Student: Which surface does this nanobody cover on its target, Integrator complex subunit 4 from Panpulmonata?

Target: MAAKLKKRALAEFSYVVTEEPPQPVKKLRLIHQATPPVISLNLSSSNSPQETIFLLCKLEESMPIDKEGAEGIYNELVEHLIGERDSIVRCKIISLFARLALVPGFNTQLLADDLLNRLNSETSHKVLSQMLVSAKTVSQMFSPSSPYIQRFMRAAFKNVSNSDHQVRKSCLQLIGCLASCEQQRKDTPASPDWPVSIQEVLTRYISDEDPRVRCSAFEAMACII

Starting binder: QVQLVESGGGLVQAGGSLRLSCAASGSVSMGNPMGWYRQAPGKQRELVATILRGGHKVYADSVKGRFTISRDNAKNTVYLQMNSLKPEDTAVYYCRHQFNDGEDDLDYWGQGTQVTVSS

Folding the sequences together gives this model.
């Protein structure tokens, strides 16, 4: 077993050195292009939210590792969202956006812009909460000085007063994550206004009716102190 | 600009354990996302585990409960503790350093370390 694996690894390196391999890459591309199950997900053939969830879970188990595969999956997920009314299915799709951020070569700015845009218009509390969770993951891919950090912070502030406790909790968790980015830039001259505005927002939620929201507010406050 | 050196691979019997290390050097920022991918012969490279700037950890479903990713920021080193190894974990394991600098997505990869699990 080990000797065979070493030989295959060496053959792959030899293949890379060899300028014209006998079409293994071409055949794989043709198979990918011709076989819809991985790229197409077959979501349009689903007859129920439960079947759609099953297909999405299978995708999660075998997420592609190349840019083109991830772009195809992203486009199909976005297309499905347009007509999808089930909040659990929509949450699962939004959670997969965060997994796409980890695919090599995939455009993380595209995901950030998409999530920021969706956060402006989402009306389902369940889905909005999941968007904030996914935004937290995607935001961690960016430099602490990136304009995206401030854009995510503003989106969190717009949503933190939501009537739903899960949305408030998710916002506070995102705020805490983003505020630690600001702390990592402490050697840059800080405005006297920072973190005063963040502290004022968080202080409202230390006394929140929901204990999980209170916990998240305390944890976020710890990131700025 | 970033160099990644993996170590800790080898041959192990099913049920055994290994610990992989990936040391980052060069122009690294402390806490940048780092992780492990693996590629078995004839298969696509797949995510195993990653640790993000804020410490959030993401695992592939196939390794949850068996593998643990951790990081030593002072050494710019990320670790993968692999327990209860199975023959299907046999692969070349690659370290990845990922970062968006506000303009571009930047990816750096190690050379890979072989893990072989005998049945």
């Amino acid at each position: 077993m080990a000797a065979k694996l070493k030989k295959r690894a060496l053959a792959e390196f030899s293949y890379v050195v060899t300028e014209e391999p006998p079409q293994p890459v071409k055949k794989l591309r043709l198979i990918h292009q011709a076989t819809p199950p991985v790229i197409s997900l077959n979501l349009s053939s689903s007859n129920s939210p439960q079947e759609t969830i099953f297909l999405l879970c299978k995708l999660e188990e075998s997420m592609p590792i190349d840019k083109e595969g991830a772009e195809g999956i992203y486009n199909e997920l976005v297309e499905h969202l347009i007509g999808e009314r089930d909040s659990i299915v929509r949450c699962k799709i939004i959670s997969l956006f965060a997994r796409l951020a980890l695919v090599p070569g995939f455009n993380t700015q595209l995901l950030a812009d998409d999530l920021l845009n969706r956060l402006n218009s989402e009306t389902s509390h369940k889905v909005l909460s999941q968007m904030l969770v996914s935004a937290k993951t995607v935001s961690q891919m960016f430099s602490p000085s990136s304009p995206y950090i401030q854009r995510f912070m503003r989106a969190a502030f717009k949503n933190v007063s939501n009537s739903d406790h899960q949305v408030r909790k998710s916002c506070l968790q995102l705020i805490g994550c983003l505020a630690s980015c600001e702390q990592q830039r402490k050697d840059t001259p800080a405005s006297p206004d920072w973190p005063v505005s963040i502290q004022e927002v968080l202080t409202r939620y230390i006394s929140d009716e929901d204990p999980r929201v209170r916990c998240s507010a305390f944890e976020a406050m710890a990131c700025i102190i | 600009q970033v160099q990644l050196v993996e170590s800790g691979g080898g041959l192990v019997q099913a049920g055994g354990s290994l610990r992989l290390s990936c040391a980052a050097s060069g122009s690294v920022s402390m806490g940048n996302p780092m992780g492990w991918y693996r590629q078995a012969p004839g298969k696509q490279r797949e995510l195993v585990a990653t640790i993000l700037r804020g410490g959030h950890k993401v695992y592939a479903d196939s390794v949850k409960g068996r593998f643990t990713i951790s990081r030593d920021n002072a050494k710019n080193t990320v670790y993968l503790q692999m327990n209860s190894l199975k023959p299907e974990d046999t692969a070349v394991y690659y370290c990845r350093h990922q970062f968006n600098d506000g303009e571009d997505d930047l990816d750096y990869w190690g050379q890979g370390t072989q893990v072989t699990v005998s049945s």

Tutor: It covers helix ends and loops around the target's Leu102 to Gln109 and Thr137 to Pro144, numbering each chain sequentially. All structures here, and all verdicts on binding, are computed rather than measured.

Student: Each round edits the best binder so far, the parent. Is p.Leu52Thr an upgrade?

Tutor: No, it's a large predicted downgrade. Leu52 in CDR2 packs against the target's Thr137, Gln140 and Met141. With threonine, no reliable pose emerges; it may be too short and polar for that patch.

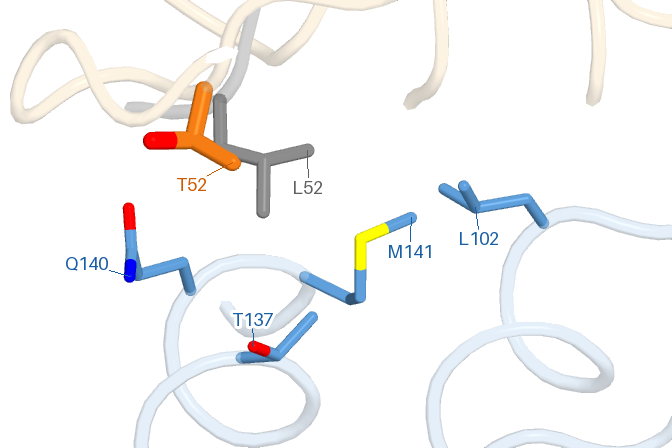
p.Leu52Thr overlaid on the parent's pose near target Thr137, Gln140 and Met141, with the old side chain gray, the new orange and the target blue. The close-ups each come from a single predicted structure, whose polar contacts are dashed; the text goes by what most predictions agree on, which may be fewer bonds.

Student: Does p.Asn100Trp make a better or worse binder?

Tutor: A far worse one, computationally. Asn100 in CDR3 hydrogen-bonds to the target's Thr108, pairs backbones with Met141 and Ser143, and touches Phe142. The variant has no trustworthy placement, perhaps because the bulky ring disrupts that pairing.

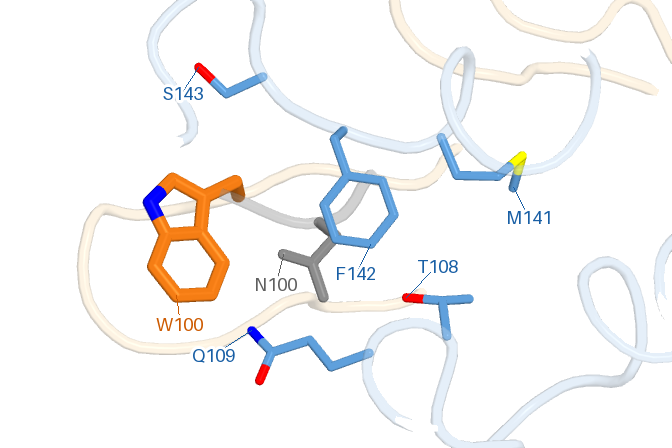
p.Asn100Trp overlaid on the parent's pose near target Thr108 and Met141 to Ser143.

Student: Would p.Pro33Tyr/p.Leu52Met/p.Asn100Gln compromise the hold?

Tutor: Yes, severely, the prediction says. Pro33 in CDR1 rests on the target's Met141, which Leu52 and Asn100 also contact. No convincing pose remains, and the blame can't be divided.

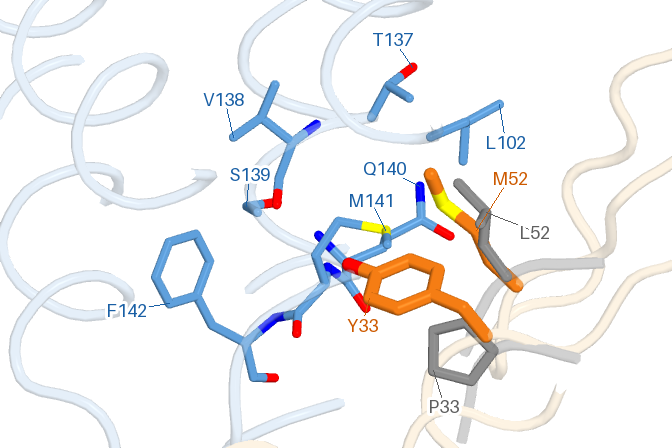
p.Pro33Tyr and p.Leu52Met overlaid on the parent's pose near target Thr137 to Phe142.

Student: Is p.Asp105Gln an upgrade?

Tutor: Yes, a predicted upgrade, and the new parent. In CDR3, Asp105 bonds to the target's Thr108, while glutamine bonds to the backbones of both Phe106 and Thr108. A longer amide that can donate hydrogen bonds plausibly suits that loop. An unfavorable approach between binder Asp61 and target Glu61 also disappears.

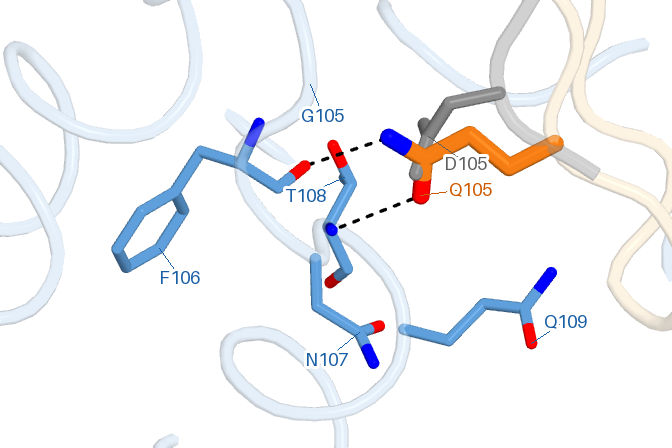
p.Asp105Gln beside target Phe106 and Thr108.

Student: Better or worse with p.Asp104Asn?

Tutor: Neither; predicted binding stays comparable, so the parent stands. Both side chains at this CDR3 position only graze the target's Gln109, suggesting the charge matters little.

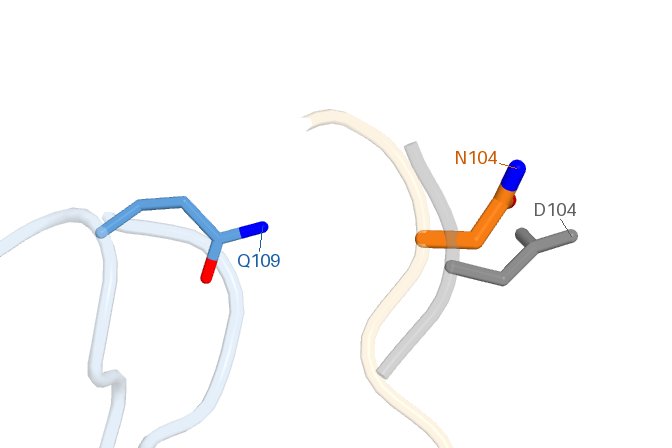
p.Asp104Asn beside target Gln109.

Student: Would p.Arg53Thr loosen the hold?

Tutor: Unlikely; it's expected to tighten, and this becomes the parent. Arg53 in CDR2 bonds to the target backbone at Ser139, Gln140 and Phe142. Threonine gives up Ser139, adds a bond to Gln140's backbone, and still packs on Pro144 and Cys181. Its short hydroxyl side chain may fit more snugly. Binder Asn32 also gains a bond to target Ser143, though binder Arg96 loses one to Leu102.

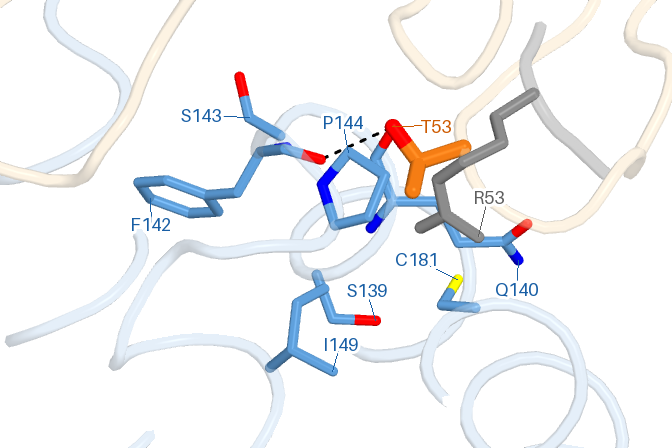
p.Arg53Thr among target Ser139, Gln140, Phe142 and Pro144.

Student: Is p.Gly54Asp an upgrade?

Tutor: No, a predicted downgrade. The backbone of Gly54 in CDR2 bonds to the target's Ser180. Aspartate instead bonds to Gln140 and forms a salt bridge with Lys136, but the pose moves and binder Asn32 loses target Ser143. The turn may need glycine's flexibility.

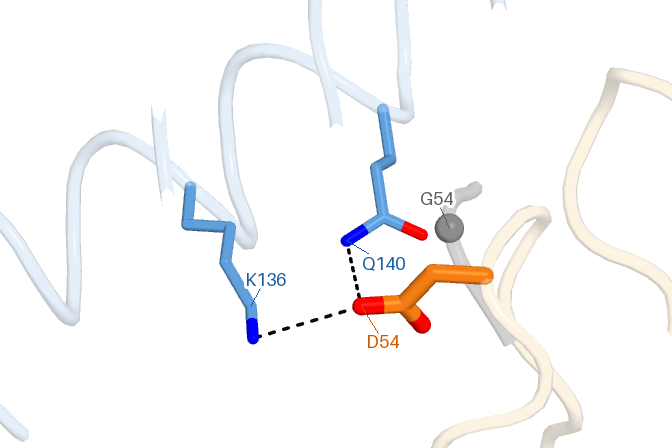
p.Gly54Asp near target Lys136 and Gln140, with the parent overlaid on the new pose.

Student: Does p.Arg96Lys/p.Asn100Lys/p.Gly102Asn make a better or worse binder?

Tutor: Much worse, as modelled. In CDR3, Lys96 scarcely reaches the target's Pro104, where arginine packs, and Lys100 lacks asparagine's bond in this parent to Gln109. Asn102 gains contacts with target Gln109 and Pro147, but the binder shifts and its Gln105 loses both backbone partners. No single edit can be blamed.

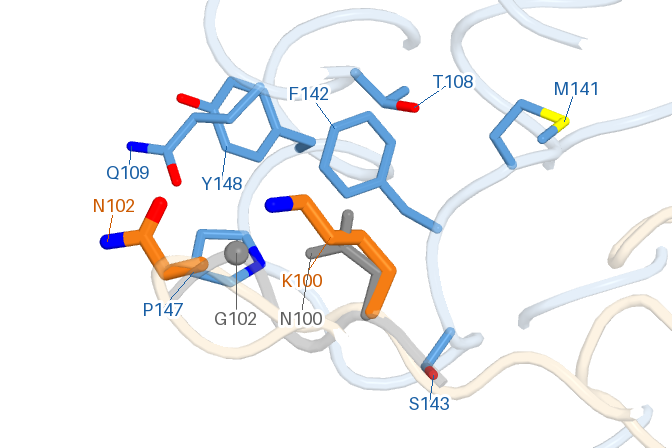
p.Asn100Lys and p.Gly102Asn near target Gln109, Phe142, Ser143 and Pro147.

Student: Would p.His56Thr/p.Gln98Leu/p.Glu103Tyr compromise the hold?

Tutor: Unlikely; the modelled hold tightens, and all three carry forward. As the pose adjusts, CDR2 position 56 trades packing on the target's Lys136 for backbone and side-chain bonds to Gln140. In CDR3, Leu98 packs on target Met141, which glutamine only brushes, while position 103 still just skims Gln109. The hydrogen bonds and nonpolar packing could both help, but neither is isolated.

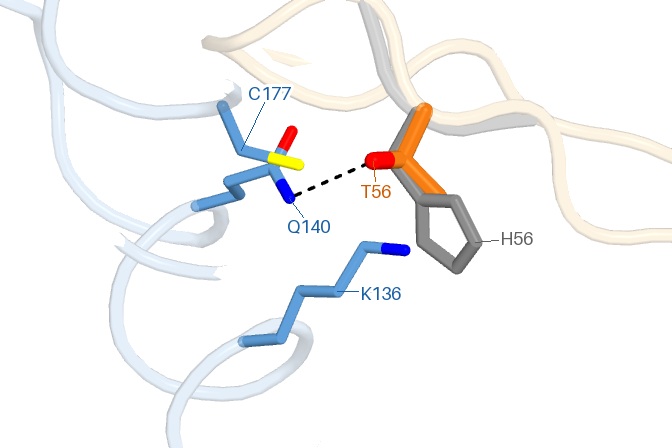
p.His56Thr near target Lys136 and Gln140, with the parent overlaid on the new pose.

Student: Is p.Asn32Tyr/p.Leu52Phe/p.Gly55Leu an upgrade?

Tutor: No, a steep predicted downgrade. Tyr32 in CDR1 loses asparagine's bond to the target's Ser143, Phe52 swaps Thr137 for Met141, and Leu55 loses glycine's backbone bond to Gln140. The pose changes, and binder Thr53 also lets go of Gln140. Together, the larger side chains may crowd this surface.

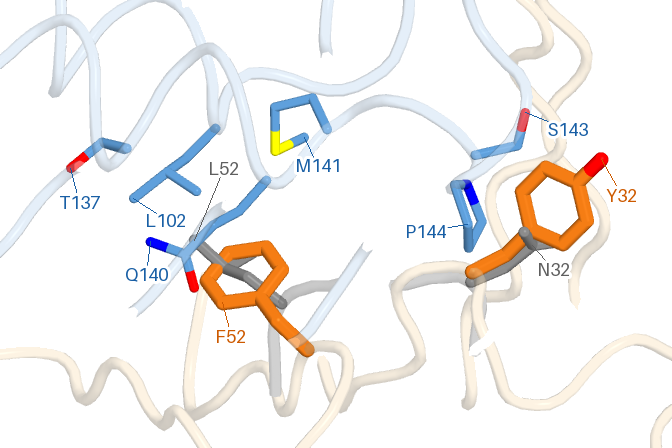
p.Asn32Tyr and p.Leu52Phe near target Thr137, Gln140, Met141 and Ser143.

Student: Better or worse with p.Asn32Tyr/p.Pro33Thr/p.Asp101Trp?

Tutor: Far worse in the prediction, with a displaced pose. Tyr32 packs on the target's Ser143 and Pro144, again without the hydrogen bond. Thr33 exchanges Met141 packing for a bond to Gln140's backbone. In CDR3, Trp101 touches target Ser145 but loses the backbone bond to Ser146. Tyr32 is a recurring suspect, though never tested alone.

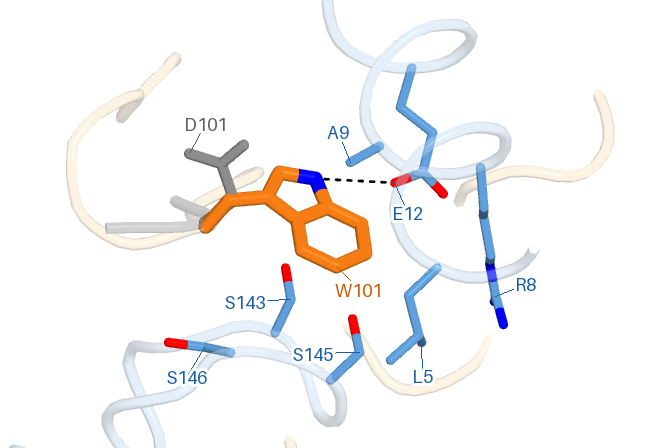
p.Asp101Trp near target Ser145 and Ser146, with the parent overlaid on the new pose.

Student: Would p.Leu98Lys weaken the hold?

Tutor: Unlikely; it's expected to stay about the same, so leucine remains. Lysine still packs on the target's Met141, presumably through its carbon chain, and an added bond to Thr108 brings no clear gain.

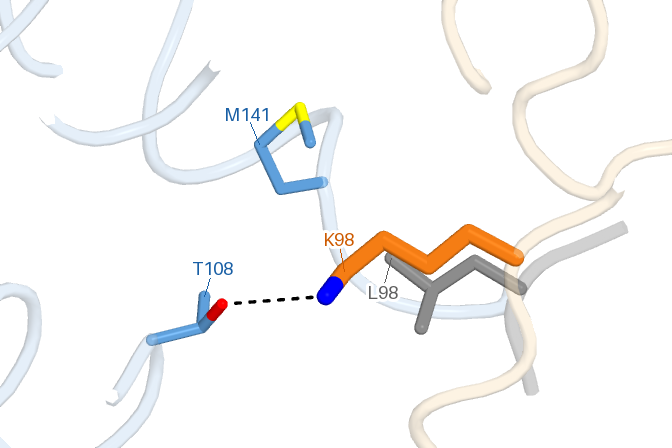
p.Leu98Lys beside target Thr108 and Met141.

Student: Is p.Tyr108Met an upgrade?

Tutor: No, a predicted sideways move. The pose shifts, but neither residue at this CDR3 position keeps lasting contact with the target. The parent stays.

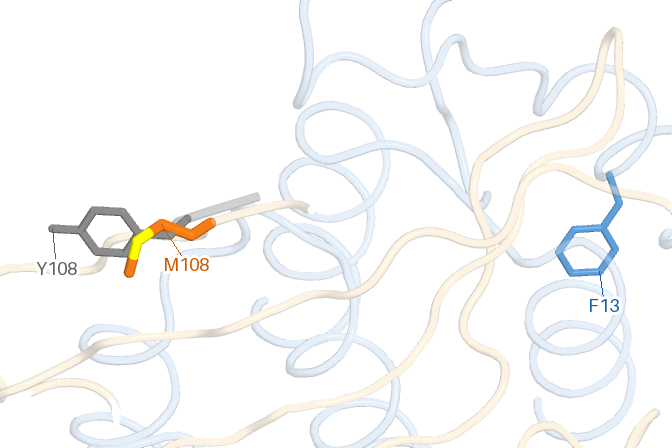
p.Tyr108Met with target Phe13.

Student: Does p.Asp101Ser make a better or worse binder?

Tutor: Neither; it's computed to be comparable and isn't kept. Position 101 bonds to the target's Ser146 through its own backbone, which serine preserves. The pose moves and binder Asn100 gains a bond to target Met141, without evident benefit.

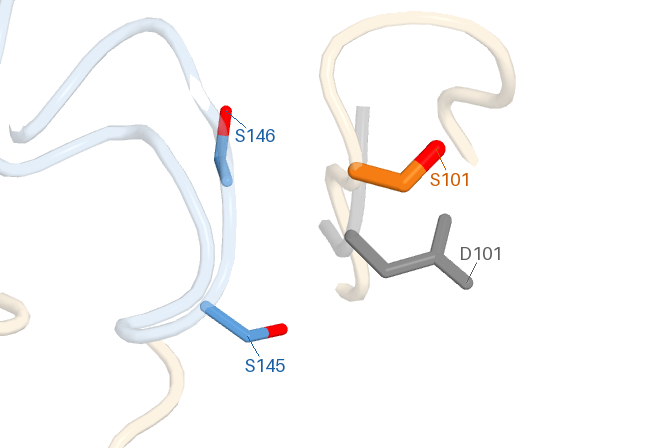
p.Asp101Ser beside target Ser145 and Ser146.

Student: Would p.Gly54Asn/p.Arg96Lys/p.Tyr103Phe compromise the hold?

Tutor: Yes, it's predicted to weaken. Asn54 keeps this parent's backbone bond to the target's Gln140 and adds bonds to Cys177 and Ser180, while Phe103 reaches Pro147. However, the pose shifts, binder Gly55 loses Gln140, and Lys96 hardly meets Pro104. This fits a preference for Gly54 or Arg96 without separating them.

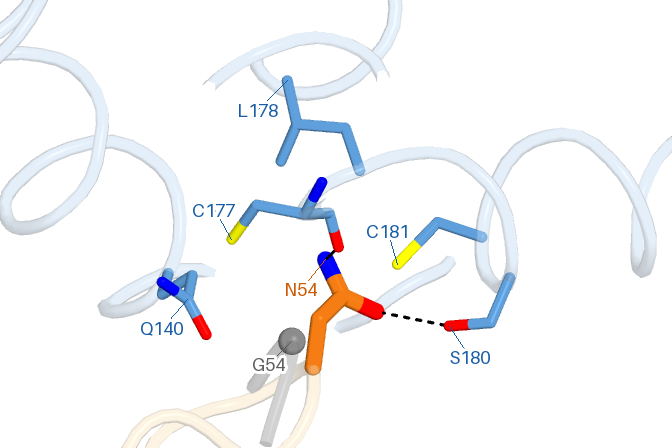
p.Gly54Asn near target Gln140, Cys177 and Ser180, with the parent overlaid on the new pose.

Student: Which design comes out best?

Tutor: The one carrying p.Arg53Thr/p.His56Thr/p.Gln98Leu/p.Glu103Tyr/p.Asp105Gln, predicted to bind far better than the start.

Final binder: QVQLVESGGGLVQAGGSLRLSCAASGSVSMGNPMGWYRQAPGKQRELVATILTGGTKVYADSVKGRFTISRDNAKNTVYLQMNSLKPEDTAVYYCRHLFNDGYDQLDYWGQGTQVTVSS

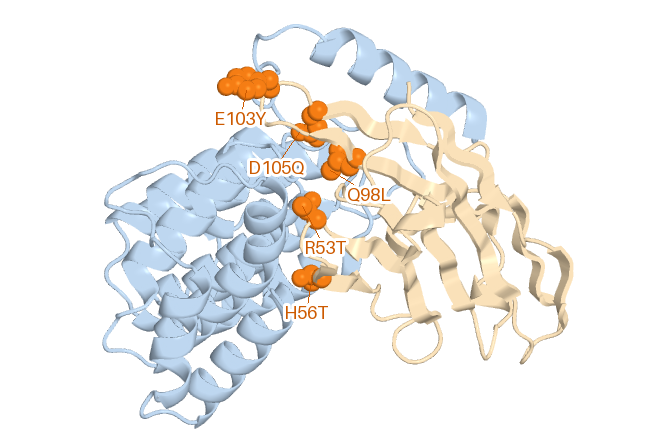
The final complex, with the target pale blue, the binder pale orange and the changed side chains as orange spheres.

Student: What does this target want from a binder?

Tutor: The predictions favor a compact CDR2 around the target's Gln140: leucine at 52, small hydroxyl side chains at 53 and probably 56, and glycines at 54 and perhaps 55. Target Met141 takes nonpolar packing from binder Pro33 and from leucine or lysine at 98. Binder Asn32 and Asn100 hold target Ser143, a neutral amide at 105 bonds to the target backbone at Phe106 and Thr108, and binder Tyr37, Arg96 and Trp109 cover target Pro104.

Binder positions 101, 104 and 108 tolerate the modest edits tried alone. The predictions argue against Thr52, Asp54 and Trp100 in the binder and, less certainly, Tyr32 and Lys96. New contacts, even a salt bridge, may not pay when they displace existing ones.